# Side-chain substitutions in a minibinder directed at a tRNA-specific adenosine deaminase

The target was a tRNA-specific adenosine deaminase from an unclassified Candidatus Xiphinematobacter: MANKVVHGRNIPVEGTGVRSSPYLSMVGQMLDRYFMGEALRQARKALDLEEVPVGVAIVRREVVIARAHNQVEVLGDATAHAEILAIRQAEYMIGDWRLTDCVLYVTKEPCPMCAGAMVQARLSQVVFGCPDPSSGGAGGRVNLLQMPGRNHHCKIVAGVRNAECRRLLKKFFSNRRRPSV

The starting design was a 68-residue minibinder: DEDEEEDKKDKKMLTKFARKLIKKYKSGGGDKEAKKETKKALRALKIMFDDYDNDKRLKEAIEEILEQ

The site was largely helical. On the target, Tyr23, Leu24, Met26, Val27, Met30, Leu31 and Tyr34 formed a nonpolar surface, adjoined by charged residues including Arg33, Arg41, Arg44, Glu62, Arg161 and Glu164. The binder laid two helices against this surface and turned its acidic N-terminal segment toward the arginines.

All structures and effects of mutation were inferred from computational prediction, not measured. Each trial was made from, and compared with, the best design so far, termed the baseline.

## 1. E37Q

For the E37Q variant, binding probably remained about the same. Glu37, in the binder's second helix, only grazed target Ser21 and Leu24, as did the glutamine. Its charge appeared to matter little at this peripheral position, and the baseline was kept.

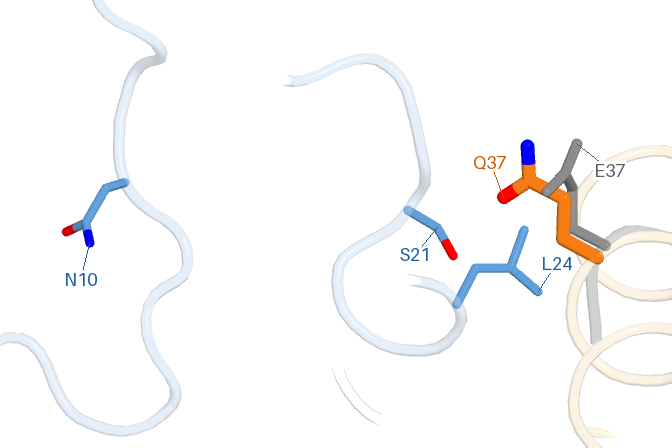
E37Q near target Asn10, Ser21 and Leu24, with the old side chain gray, the new one orange and target residues blue. Here and below, any dashes link polar atoms that lie close in one sampled model; the discussion ignores those that don't recur across predictions.

## 2. L14Y+D51I

With L14Y+D51I, the design was predicted to fall far behind the baseline. Leu14, in the first helix, had rested on target Met30, while Asp51, in the second, had hydrogen-bonded to target Tyr34. The variant could not be placed reliably on the target and was discarded. Crowding by the tyrosine or the branched isoleucine was plausible, but their effects could not be separated.

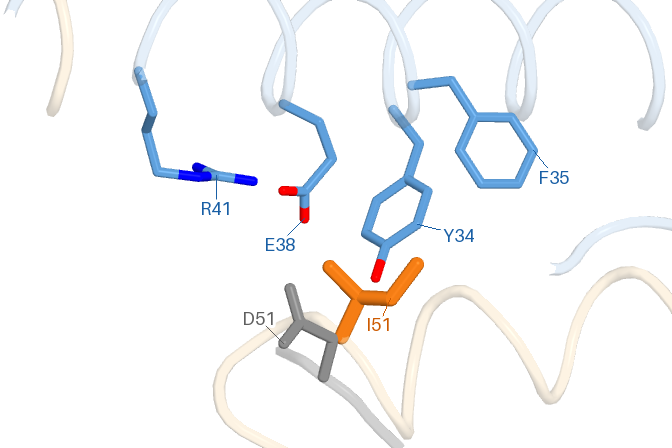
D51I, laid onto the baseline's pose, with target Tyr34, Phe35, Glu38 and Arg41.

## 3. K24M

Following K24M, the design was expected to bind more weakly. Lysine and methionine at this first-helix position both lay against target Tyr23, so the contacts did not explain the decline. A charged tip may have suited a partly exposed position better, and Lys24 was retained.

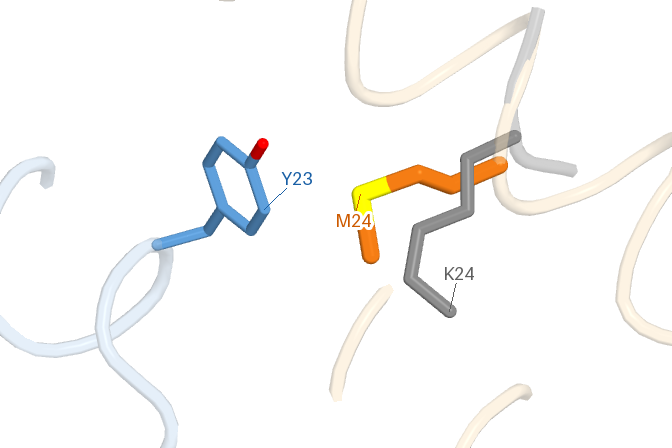
K24M beside target Tyr23.

## 4. D10H+K20R

When introduced into the first helix, D10H+K20R severely impaired predicted binding. Asp10 had formed a salt bridge with target Arg33, whereas Lys20 had scarcely reached target Tyr23. No dependable bound arrangement emerged, and the pair was rejected. Loss of the carboxylate was the likelier cause, although it was not tested alone.

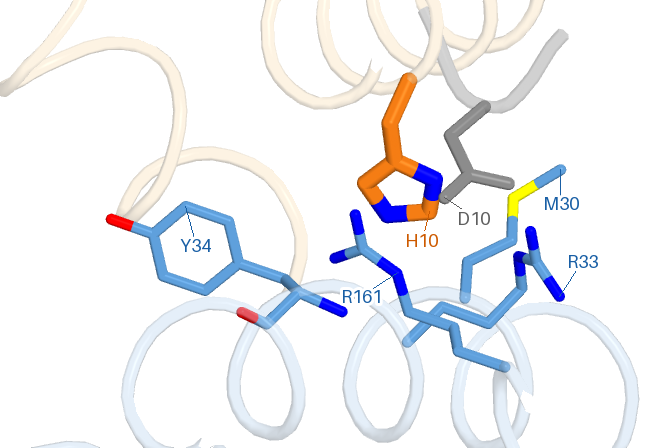
D10H with target Met30, Arg33, Tyr34 and Arg161.

## 5. E4T+D51G

The binder bearing E4T+D51G was predicted to adhere better than the baseline. Glu4, in the N-terminal loop, had made no persistent contact, and threonine only brushed target Arg44, Arg161 and Glu164. Gly51 gave up the hydrogen bond and most of the packing with target Tyr34, but also removed a negative charge near target Glu38.

Relief of that repulsion, without the bulk of isoleucine, may have helped, though neither mutation was isolated. Both were carried forward, despite the loss of salt bridges from Glu2 and Asp3 to target Arg167 and Arg44, respectively.

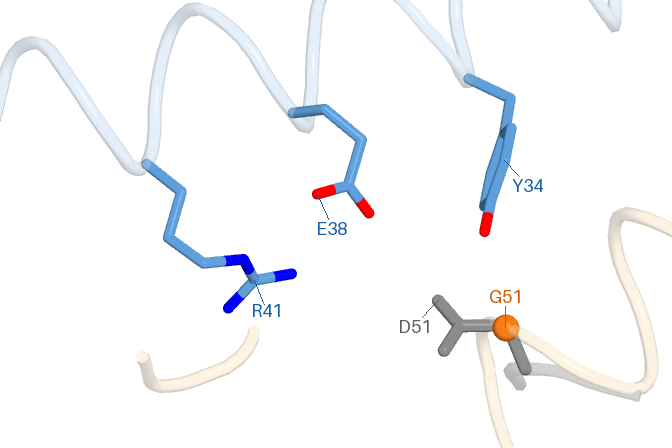
D51G with target Tyr34, Glu38 and Arg41.

## 6. A44L

With A44L in place, predicted binding rose. Ala44, in the second helix, had hardly reached target Val27, Leu31 and Glu62, whereas leucine packed against them all. The larger nonpolar side chain probably filled a vacant space, outweighing the contacts that neighbouring Leu45 lost with target Val27 and Met30. The variant became the baseline.

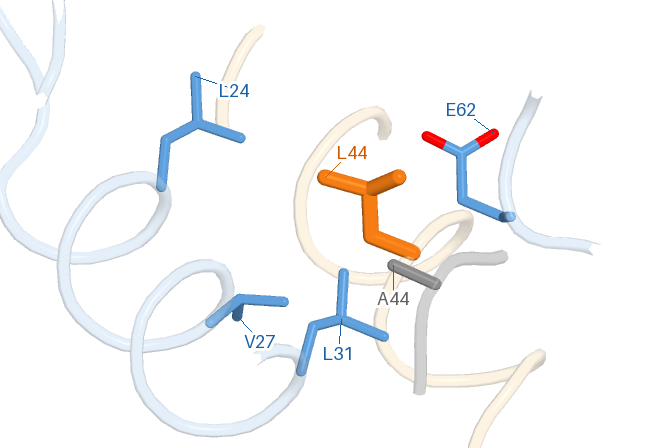
A44L with target Leu24, Val27, Leu31 and Glu62.

## 7. D1E+F17L

For D1E+F17L, binding probably persisted largely unchanged. The terminal residue lost a marginal contact with target Arg41. In the first helix, Leu17 kept the phenylalanine's contacts with target Tyr23 and Met26, but not those with Val27 and Met30. New packing of Ala41 on target Leu24 and Ile47 on target Leu31 may have compensated. The aromatic ring seemed dispensable, but the baseline stood.

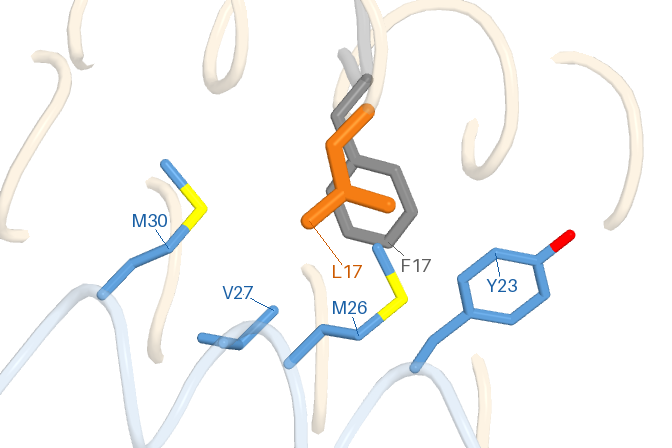
F17L with target Tyr23, Met26, Val27 and Met30.

## 8. D1E+E6H+K20Y+K40L

With D1E+E6H+K20Y+K40L, the baseline was expected to remain the better binder. Tyr20 added a hydrogen bond to target Tyr23, and Leu40, in the second helix, touched target Ile11 as well as Leu24. Glu1 again made no lasting contact. Early in the first helix, His6 removed the repulsion between Glu6 and target Glu164, but sacrificed a salt bridge to target Arg167. That loss may have contributed, although no single cause was established, and the set was dropped.

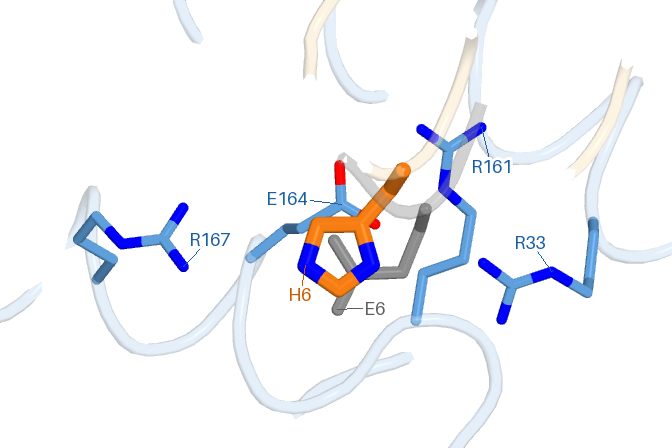
E6H with target Arg33, Arg161, Glu164 and Arg167.

## 9. K46L+F49I

Following K46L+F49I, the design was predicted to bind more strongly. Neither second-helix position had sustained contact with the target before or after mutation, but Leu45 regained its packing on target Val27. The benefit was presumably indirect, perhaps through the seating of the helix. Both mutations entered the baseline.

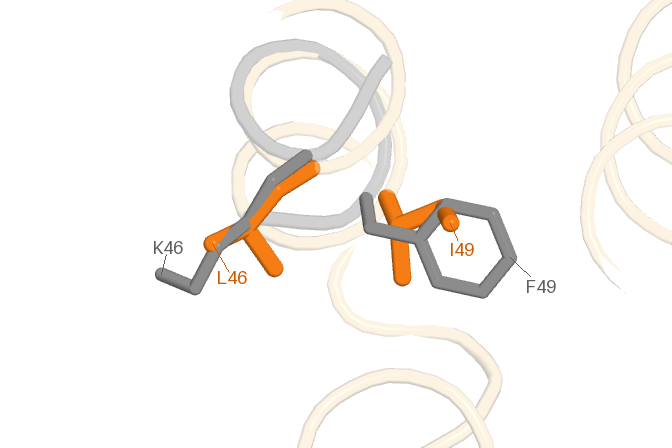
K46L+F49I, with no target residue close enough to be drawn.

## 10. E6D+D10E+K40R+M48F

Introducing E6D+D10E+K40R+M48F greatly weakened predicted binding. In the baseline, Glu6 and Asp10 had paired with target Arg167 and Arg33, Lys40 had lain on target Leu24, and Met48 had fitted against target Met30, Leu31 and Tyr34. The variant had no credible bound position and was abandoned. Every charge was conserved, so altered side-chain reach, or a rigid ring replacing flexible methionine, may have been responsible.

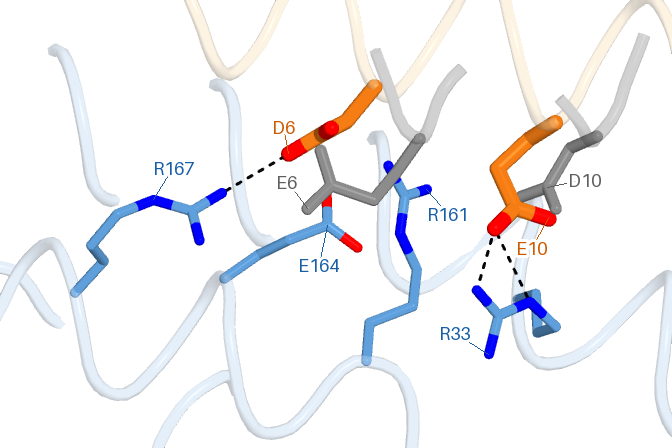
E6D+D10E with target Arg33, Arg161, Glu164 and Arg167.

## 11. D3P+K40E

The binder bearing D3P+K40E was expected to adhere about as well as the baseline. Loop position 3 had no stable contact in either form. Glu40 kept the packing on target Leu24 and gained a salt bridge to target Arg9, while Asp31 paired with target Arg19. However, the binder's Arg43 now approached the like-charged target Arg9, and Leu14 left target Met30. These changes may have cancelled, and neither mutation was kept.

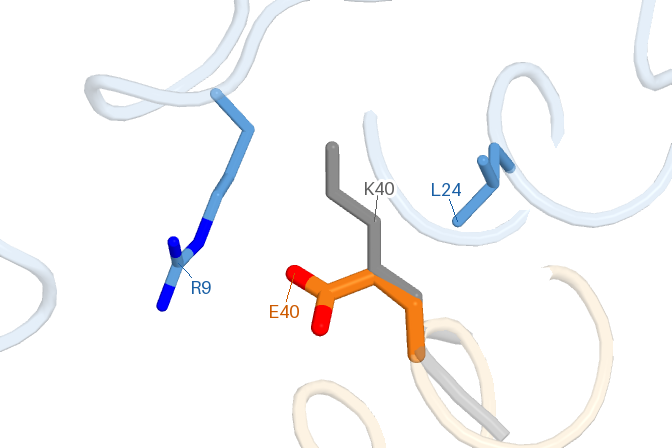
K40E with target Arg9 and Leu24.

## 12. L14V+F17L+T38Y+L44I

With L14V+F17L+T38Y+L44I in place, computed binding rose. Val14 preserved the contact with target Met30, and Leu17 covered target Tyr23, Met26 and Met30, relinquishing Val27. In the second helix, Tyr38 reached target Tyr23, which threonine had not done. Ile44 held target Val27 and Leu31 but released Glu62.

Elsewhere, Met13, Ala41 and Ile47 gained packing on target Met30, Val27 and Leu31, respectively. Smaller side chains may have let the helices settle more evenly while the new ring extended the interface. The individual contributions were unresolved, and all four mutations were carried forward.

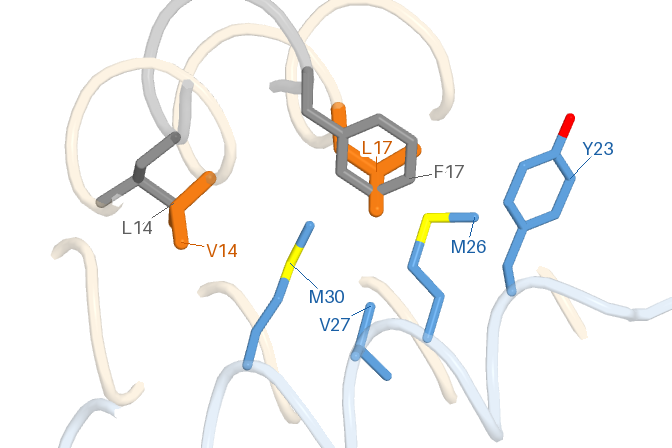
L14V+F17L with target Tyr23, Met26, Val27 and Met30.

## 13. L21R+Y38H+I44M+L45M

For L21R+Y38H+I44M+L45M, binding probably deteriorated. Arg21, in the first helix, added a hydrogen bond to its packing on target Tyr23, but His38 lost contact with that ring. Met44 retained the isoleucine's partners, and Met45 reached target Tyr23 as well as Val27. Meanwhile, Leu17 left target Met30, Ala41 left target Val27, and Asp1 lost a salt bridge to target Arg44. The added contacts apparently did not offset these losses, and the baseline was retained.

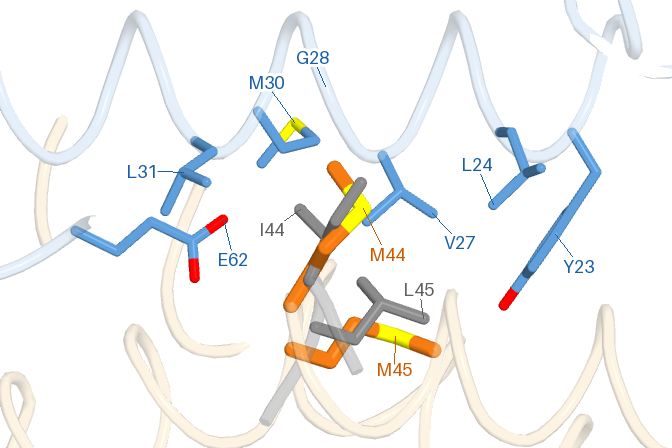
I44M+L45M with target Tyr23, Leu24, Val27, Gly28, Met30, Leu31 and Glu62.

## 14. K20L+Y25F

With K20L+Y25F, the baseline was roughly matched in predicted binding. Within the first helix, position 20 still only skimmed target Tyr23, and position 25 remained out of regular contact. Nearby, Leu17 shifted from target Met30 to Val27. Added hydrophobicity at the margin seemed to offer little, and the pair was not adopted.

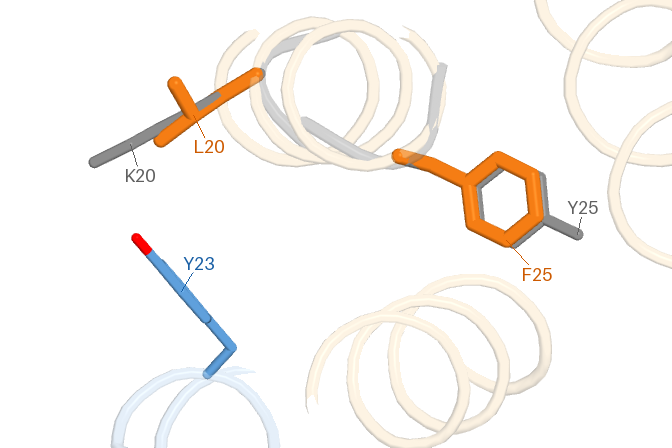
K20L+Y25F near target Tyr23.

## 15. D7E+D10N+I44L+L45W

Following D7E+D10N+I44L+L45W, the design was expected to bind far more weakly. Glu7, in the first helix, preserved the salt bridges to target Arg41 and Arg161, but Asn10 offered target Arg33 only a hydrogen bond. Leu44 recovered contact with target Glu62, and Trp45 spread across target Met26, Val27 and Met30, while Leu17 lost target Tyr23 and Met30.

Leucine had served well at position 44 earlier, so suspicion fell mainly on the neutralised Asp10 and on displacement by the bulky tryptophan. The variant was rejected.

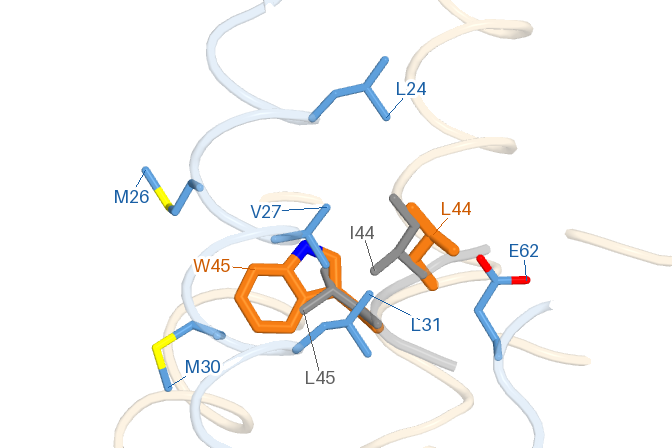
I44L+L45W with target Leu24, Met26, Val27, Met30, Leu31 and Glu62.

## Final design and preferences of the target

The best design was that of trial 12: DEDTEEDKKDKKMVTKLARKLIKKYKSGGGDKEAKKEYKKALRILLIMIDGYDNDKRLKEAIEEILEQ

It carried E4T+L14V+F17L+T38Y+A44I+K46L+F49I+D51G. Its modelled interface was confident, and its predicted binding far exceeded that of the starting design.

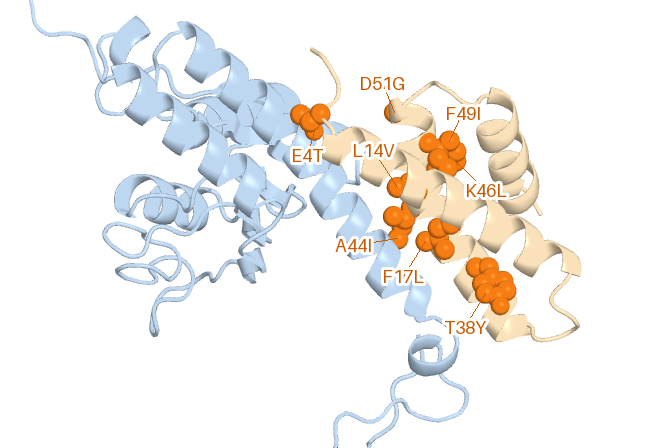
The final complex, with the target pale blue, the binder pale orange and side chains differing from the start as orange spheres.

The predictions favoured moderately sized nonpolar side chains over target Val27, Met30 and Leu31, supplied by the binder's Met13, Val14, Leu17, Ile44, Leu45, Ile47 and Met48. Replacing alanine with leucine at position 44 was the only gain traced to a single mutation. On either side, Leu21, Lys24 and Tyr38 flanked target Tyr23, and Met48 and Tyr52 met target Tyr34. Lysine was preferred to methionine at position 24, and glycine suited position 51.

The predictions also favoured acidic partners for the target's arginines: Asp10 for Arg33 and Asp7 for Arg41 and Arg161, supported by Asp1 and Asp3 in the loop. Every variant that replaced Asp10, even with glutamate, fared far worse, as did those with an aromatic ring at position 14, 45 or 48. Those mutations always had companions, so the case for avoiding them remained provisional. Extra peripheral hydrogen bonds or salt bridges did not reliably improve predicted binding, and the modelled preference was for a well-fitted nonpolar core with the Asp10 charge pair intact.